The target is a DUF892 family protein from the Asgard group.

Target sequence: MARRDNPVYNMLNLALANSLNHMQFYLDAANAVETPKIKALLMVLAEAEEELAEKIEDMMITGIVDEVSEAAGIHLEEPDETPFDLAREDSDPRIFICNKALRQEANGFSFYRSIAIRAKSDVVRSLFTYFAHFKTEQIRKIRRICDTF

Starting binder sequence: DEEDEEDEEEEQAELNRLLGKLPNALQKRRKRRKEGPPSLEDIVKEQDEIDELIKEALKVILSSFDFKPD

Predicted starting complex, target first:
């Protein structure tokens, strides 16, 4: 009802859509790839997006953004966005999907961080700092597996 | 009470345009999934399209209320 006109609710609803879209991408890609380690990585990334989506849904329902309070202590480190072995990207499906996942999460980090830096509201700044931090964790997972190829 | 009606109309029009495109893109992806398993290239392309629409809609919402221009 009146919640649909609340700017924070609308921001959360679009962030929810973004997490669900990334979750679906990782699930679809896991079904399309053959390498067991990559399939497992994509499933882990999908599970993380599902967990974030659940937290966003909780924030929308309760109006309480507890993760925002925890975000106040988060230090955003620049993630390592160095591409994996570009010479093999066009010929090795493992390298292709690793770089696609990396670029996708790096773009998400930059997007959320730019919002956090420019936000006038403490709530919006902390929320998108939390989302940017989440993307750094996804990148760490990608690097841990994809550096082995 | 400083209001720029031209800017608000442009922002609302842009949001309406993006909100019309997003359901269509989601519907197209769902339809393609029913036609058979997608290639990895198709999955990537569909994801990029939908992700961009979501990000553009979020930018419009943020620019209206809680955003510093650069």

All structures here are computed models, and every effect on binding is a prediction drawn from them, not a measurement.

The first mutant, Asp66→Trp, was expected to bind about as well as the starting design. In the binder's C-terminal loop, Asp66 had formed a backbone-to-backbone hydrogen bond with target Lys120 and touched Val124. Tryptophan gave these up and leaned against target Pro7, while binder Leu15 and Leu62 picked up contacts with target Asn10 and Ser114. Gains and losses apparently balanced, and the starting design remained the reference.

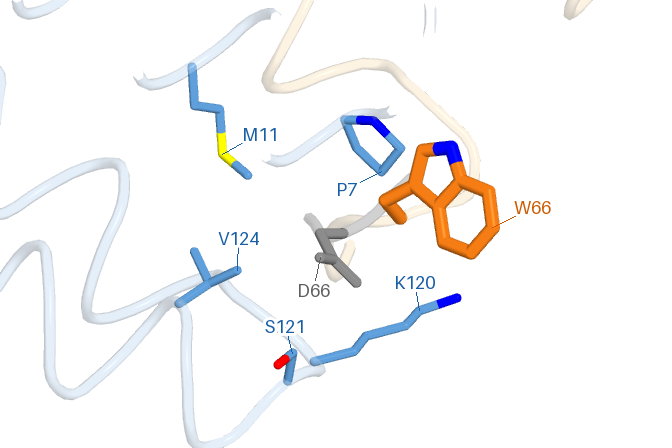
Asp66→Trp near target Pro7, Lys120 and Val124, with the old side chain in gray, the new one in orange and target residues in blue. Here and below, any dashes link polar atoms that lie close in one sampled model; the discussion ignores those that don't recur across predictions.

For Val44→Ile, in the binder's second helix, the predicted effect was neutral. Valine had rested against target Phe25 and Lys100, whereas isoleucine met Phe96 and Lys100. The extra carbon seemed merely to exchange one aromatic neighbor for another, and the edit was not kept.

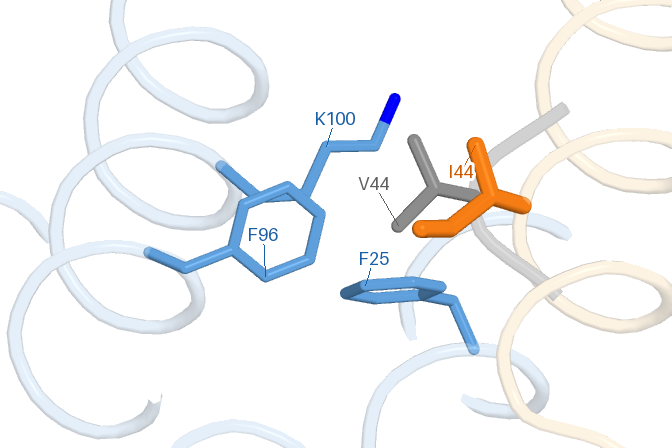
Val44→Ile with target Phe25, Phe96 and Lys100.

Together, Gly20→Val, Arg33→Ser and Lys68→Arg were expected to reduce affinity. This mutant could not be placed reliably on the target, so its contacts were unknown. In the reference, Gly20 in the first helix had no consistent partner, Arg33 formed a salt bridge with target Asp28, and Lys68 in the loop was hydrogen-bonded through its backbone to target Arg118. Serine could not have maintained the salt bridge, but no single edit could be blamed from this result.

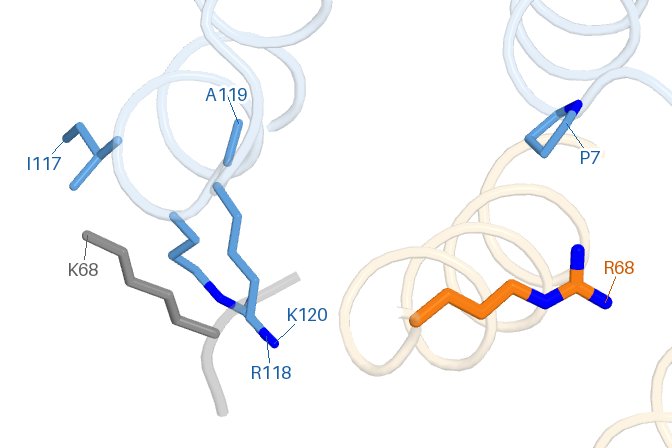
Lys68→Arg, laid onto the earlier design's pose, near target Ile117, Arg118 and Lys120.

The Leu62→Gln mutant was expected to be a weaker binder. Leu62, late in the second helix, had nestled against target Met11 and Ile115, and with glutamine there the modeled binding arrangement became uncertain. A plausible reason was that an amide, which needs hydrogen-bond partners, suited this hydrophobic patch poorly.

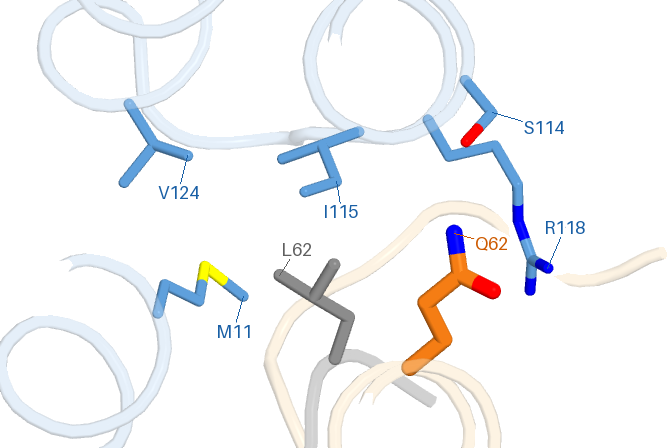
Leu62→Gln near target Met11, Ile115 and Arg118.

Leu26→Phe was expected to enhance affinity greatly. The leucine, in the first helix, had made no lasting contact with the target, but phenylalanine reached target Ala17, Leu20 and Asn21. Its broad, rigid ring probably covered surface that leucine had left unused, giving the first helix a hydrophobic foothold. This mutant became the reference.

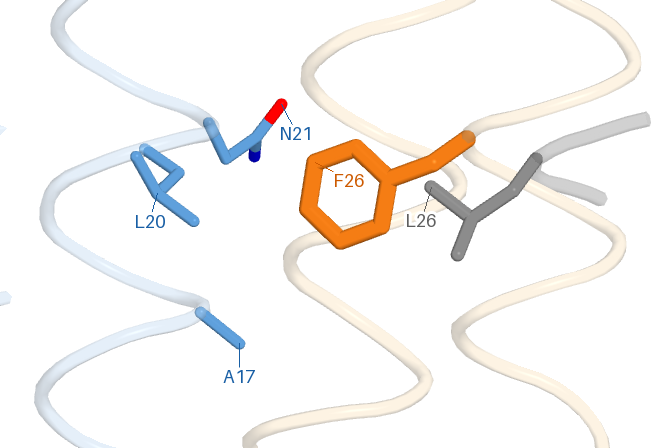
Leu26→Phe with target Ala17, Leu20 and Asn21.

The predicted effect of Ile50→Pro was strongly negative. Proline still touched target Asn21, as isoleucine had, but the binder shifted on the target. Binder Gln47 lost its hydrogen bonds to target Asn21 and His22, Ile61 left target Asn10, and Lys68 came near the similarly charged target Arg125. Proline lacks the amide hydrogen that a helix needs, so it probably distorted the middle of the second helix and displaced contacts on both sides. The reference kept Ile50.

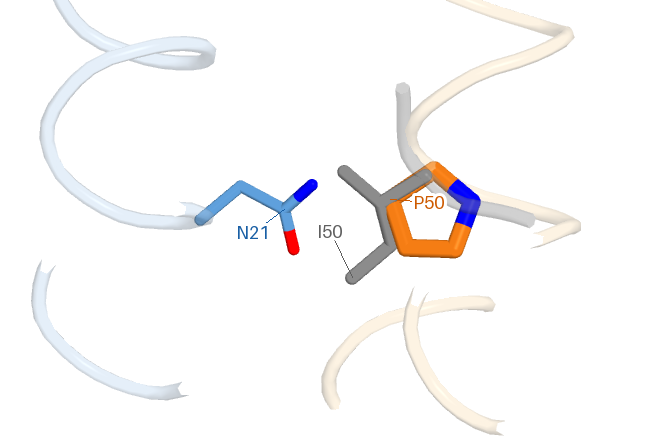
Ile50→Pro beside target Asn21.

A mutant combining Leu15→Tyr, Ile61→Val and Phe67→Trp was expected to leave affinity essentially unchanged. In the first helix, Leu15 had only grazed target Asn10, while tyrosine lay against both Asn10 and Leu14. In the second helix, valine at position 61 retained target Asn10 and Met11 but exchanged Leu14 for Pro7. In the loop, tryptophan stayed on target Arg118 and lost Ala119. The contacts were redistributed without a net benefit, and none of these edits was adopted.

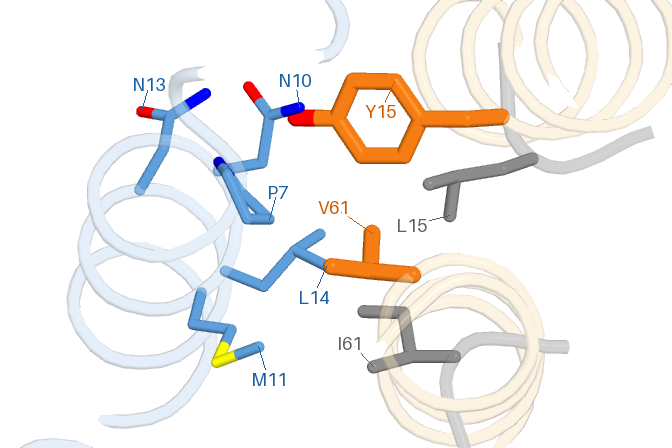
Ile61→Val and Leu15→Tyr with target Pro7, Asn10, Met11 and Leu14.

Ile54→Met was expected to yield a weaker binder. Both side chains, in the middle of the second helix, contacted target Leu14, Ala17 and Asn18, so the immediate partners did not explain the difference. Farther along the helix, binder Gln47 lost its hydrogen bonds to target Asn21 and His22, although it and Leu40 gained other contacts. Flexible methionine may have seated the helix less precisely than compact, branched isoleucine.

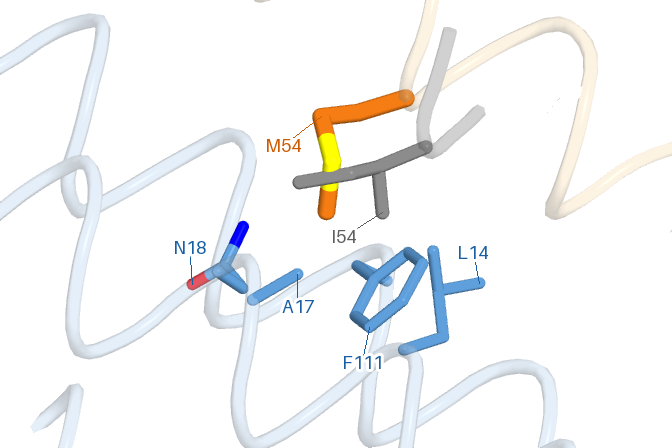
Ile54→Met with target Leu14, Ala17 and Asn18.

The combination of Leu15→Tyr, Gln47→Ser and Leu62→Met had a positive predicted effect. Tyrosine again spread across target Asn10 and Leu14. Gln47 had hydrogen-bonded to target His22 and Gln104; the shorter serine released both and added a hydrogen bond to Asn21, keeping the backbone-mediated bond to that residue and the contact with Phe25. Methionine retained target Ile115 and extended to Arg118. Binder Asp51 also gained a hydrogen bond to target Asn21, suggesting a better polar fit around that residue. The benefit could not be assigned to any one edit, and all three entered the new reference.

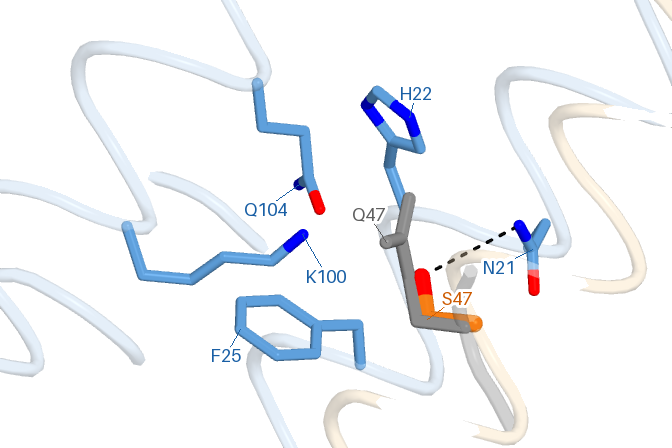
Gln47→Ser with target Asn21, His22, Phe25 and Gln104.

No appreciable change in affinity was expected from Met62→Phe. The ring added target Met11 and Ala119 to methionine's partners, Ile115 and Arg118. However, binder Phe26 lost target Leu20, Phe67 lost Ile115, and the backbone bond between binder Asp66 and target Lys120 disappeared. The site seemed to accept a bulkier hydrophobic group at the expense of contacts elsewhere, and methionine stayed.

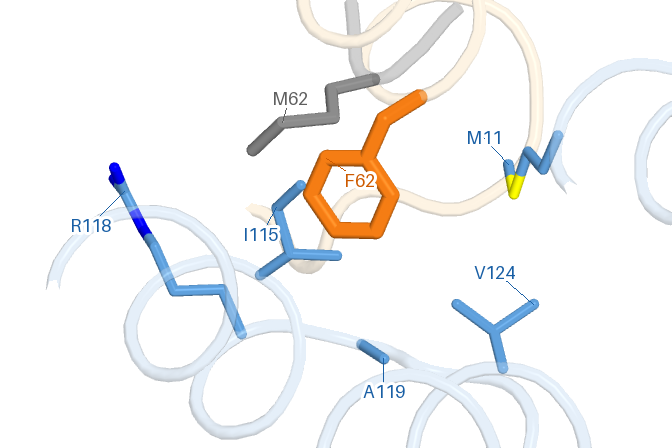
Met62→Phe with target Met11, Ile115, Arg118 and Ala119.

The Ser47→Thr mutant was expected to be neither a stronger nor a weaker binder. Threonine preserved the backbone-mediated bond to target Asn21 and the contact with Phe25, but lacked serine's additional hydrogen bond to Asn21. That bond therefore appeared to matter little by itself. Serine remained in the reference.

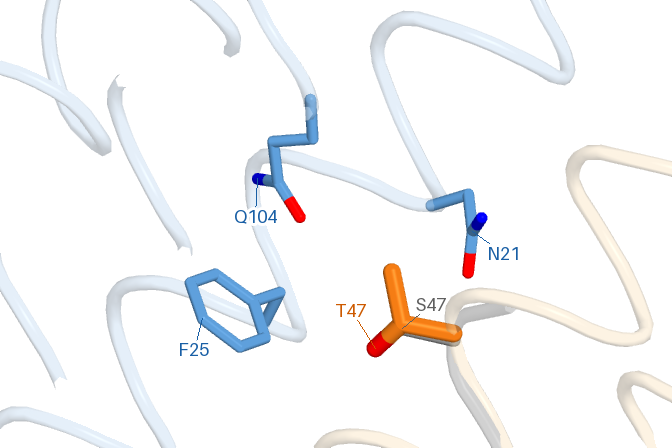
Ser47→Thr with target Asn21, Phe25 and Gln104.

With Leu19→Ala, Arg29→Thr and Ile43→Val, the predicted effect was negligible. Position 19, in the first helix, only skimmed the target near Asn13 with either side chain. Threonine lost the hydrogen bond to target Asn21 and the contact with Gln24 that Arg29 had provided, while valine, in the second helix, still met target Phe25 and Asp28. Binder Tyr15 gained a hydrogen bond to the backbone of target Asn10. The arginine's contacts seemed dispensable in this combination, but the reference was unchanged.

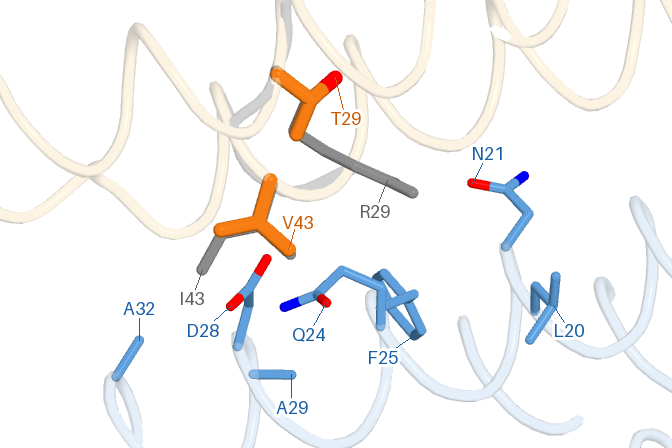
Ile43→Val and Arg29→Thr near target Asn21, Gln24, Phe25 and Asp28.

Tyr15→Gln, Ile54→Val and Lys59→Val, made together, were expected to bind about as well as the reference. Glutamine barely reached target Asn10 and left Leu14, which binder Leu19 now touched. Valine at position 54 kept target Leu14 and Ala17 but not Asn18, and valine at position 59 lost lysine's contact with target Phe111. These losses were apparently minor or offset, and the result fitted a preference for a branched hydrophobic residue at position 54. The edits were not carried forward.

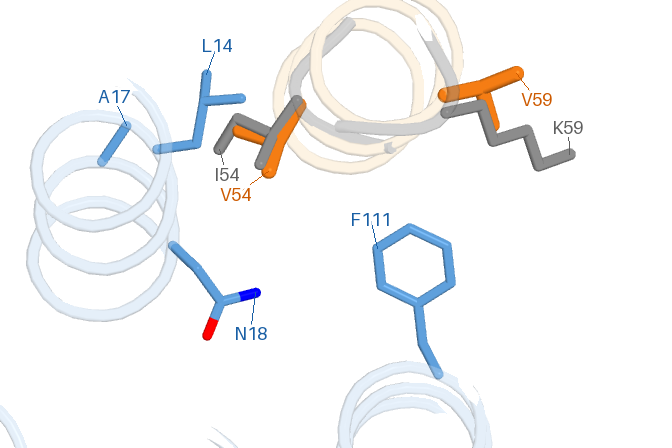
Ile54→Val and Lys59→Val with target Leu14, Ala17, Asn18 and Phe111.

Ile54→Lys was expected to reduce affinity sharply. Lysine hydrogen-bonded to target Asn18 but abandoned Leu14 and Ala17. Nearby, binder Lys55, Ala57 and Leu58 lost their contacts with target Phe111, Leu14 and Met11, respectively. New hydrogen bonds elsewhere did not compensate. A long, charged side chain at this largely nonpolar site probably loosened a whole stretch of the second helix.

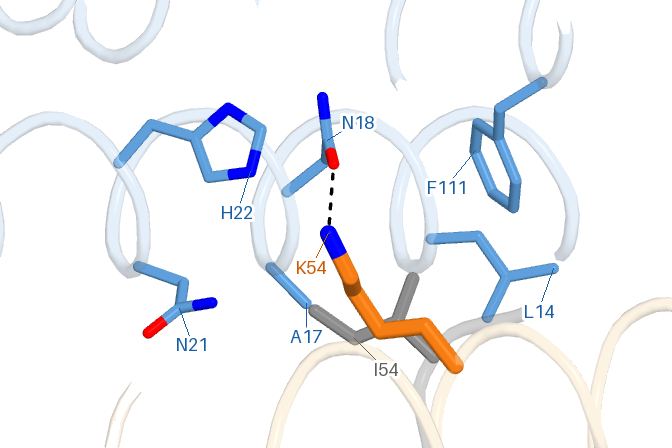
Ile54→Lys with target Leu14, Ala17, Asn18 and Phe111.

The mutant carrying Tyr15→Ile, Leu40→Met and Ile43→Lys was expected to be a much weaker binder. Isoleucine lost tyrosine's hold on target Leu14 and only brushed Asn10. Near the start of the second helix, methionine kept target Phe96 and traded Ala32 for Ala29. Lysine remained against target Phe25 and Asp28, with no salt bridge to the aspartate, and binder Asp66 lost its backbone bond to target Lys120. An unpaired charge beside the aromatic ring may have been costly, but the three edits could not be separated.

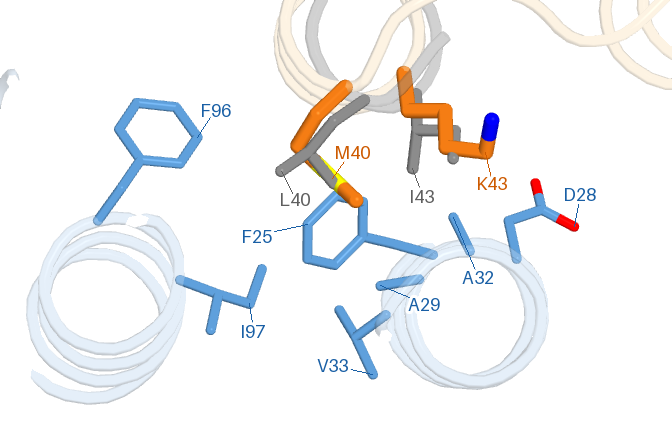
Leu40→Met and Ile43→Lys with target Phe25, Asp28, Ala29, Ala32 and Phe96.

Asp66→Glu had a neutral predicted effect. Glutamate kept the backbone bond to target Lys120, while its side chain lay against Pro7 instead of Lys120. Binder Met62 and Phe65 gained backbone hydrogen bonds to target Arg118 and Lys120, but Leu58 and Phe65 lost contact with target Met11 and Pro7. As with tryptophan earlier, the loop seemed able to adjust at little cost. Aspartate was retained.

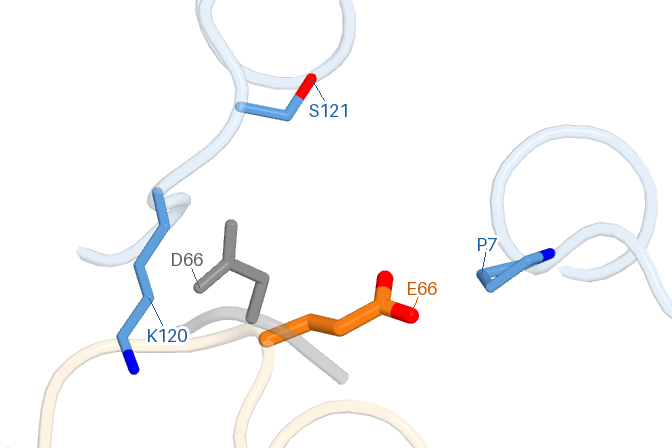
Asp66→Glu with target Pro7, Lys120 and Ser121.

The Leu58→Arg mutant was expected to be a stronger binder. In the second helix, arginine kept leucine's contacts with target Met11, Leu14 and Phe111, giving up Ile115. Binder Gln12 and Tyr15 gained hydrogen bonds to target Asn10, and Met62 moved from target Arg118 to Phe111, while Lys55 and Phe67 lost target Phe111 and Ala119. The arginine formed no salt bridge, and the contacts only partly explained the gain. Its long aliphatic stem may have stood in for leucine while the charged tip remained solvated. This mutant became the reference.

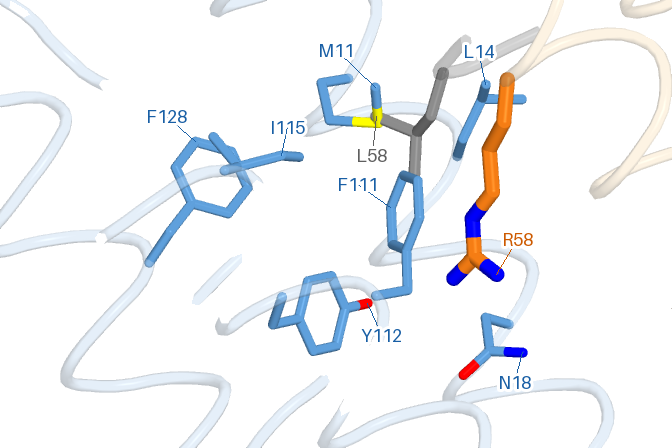
Leu58→Arg with target Met11, Leu14, Phe111 and Ile115.

On its own, Arg33→Ser was expected to reduce affinity. Arginine had formed a salt bridge from the first helix to target Asp28, whereas the short, neutral serine found no stable partner. With no other contact changes evident, the lost charge pair was the likely cause. It may also have contributed to the decline of the earlier triple mutant containing this edit. Arg33 stayed.

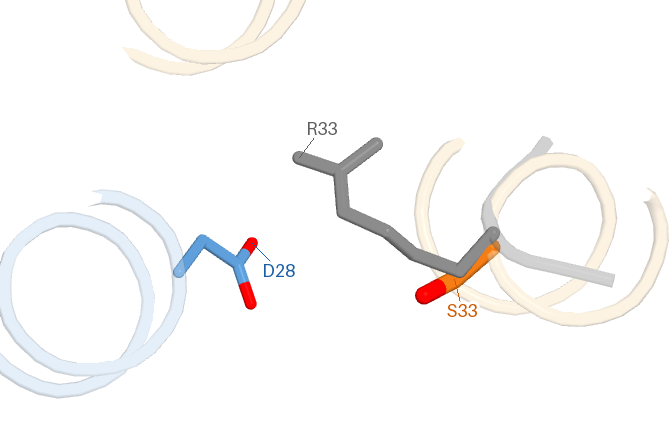
Arg33→Ser beside target Asp28.

For Ser47→Ala, Arg58→Val and Asp66→Gly together, the predicted effect was negative. Alanine kept the backbone-mediated bond to target Asn21 and the contact with Phe25, but had no hydroxyl for a further hydrogen bond. Valine touched target Leu14, Phe111 and Ile115 and no longer reached Met11. Glycine preserved the backbone bond to target Lys120 but lost the salt bridge that Asp66 made to it in this reference. In addition, binder Gln12 lost its hydrogen bond to target Asn10, and Glu46 approached the similarly charged target Asp28. Several small losses may have accumulated, though none was isolated.

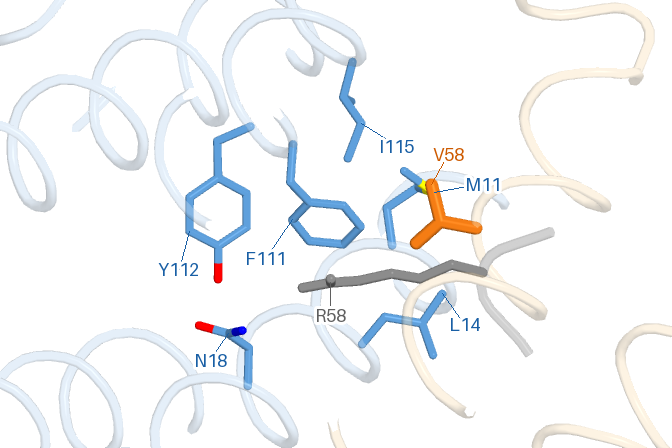
Arg58→Val with target Met11, Leu14, Phe111 and Ile115.

The best design overall was thus the Leu58→Arg mutant, which also carried Leu15→Tyr, Leu26→Phe, Gln47→Ser and Leu62→Met. Its interface was modeled with confidence, and it was expected to be a much stronger binder than the starting design.

Final binder sequence: DEEDEEDEEEEQAEYNRLLGKLPNAFQKRRKRRKEGPPSLEDIVKESDEIDELIKEARKVIMSSFDFKPD

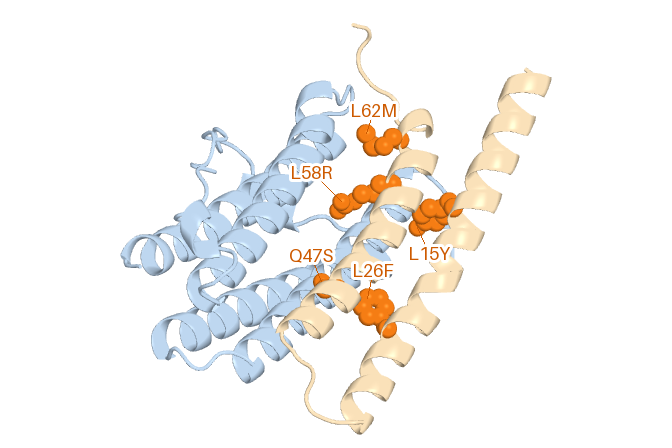
The final complex, with the target in pale blue, the binder in pale orange and the side chains that differ from the start as orange spheres.

For this target, the predictions favored an unbroken second helix running from target Phe25 and Phe96 to Met11, Leu14 and Phe111, supported by the first helix. The clearest gain came from an aromatic ring at binder position 26, against target Leu20 and Asn21. Position 54 favored a branched hydrophobic side chain, and position 62 accepted leucine, methionine or phenylalanine near target Ile115. At position 58, arginine was preferred to leucine, so charge was not excluded from this hydrophobic stretch. Binder positions 40, 43 and 44 stayed hydrophobic around target Phe25 and Phe96.

Among polar contacts, the predictions favored binder Arg33 opposite target Asp28, and serine or threonine served equally at position 47 beside target Asn21. Binder Asp48 with target Lys100, and binder Asp51 with target Asn21 and His22, were present at both the start and the end but were never edited. The loop lay along target Arg118 and Lys120 and tolerated quite different side chains at position 66. The predictions argued against proline at binder position 50, lysine or methionine at 54, glutamine at 62 and the loss of arginine at 33, and less certainly against lysine at 43.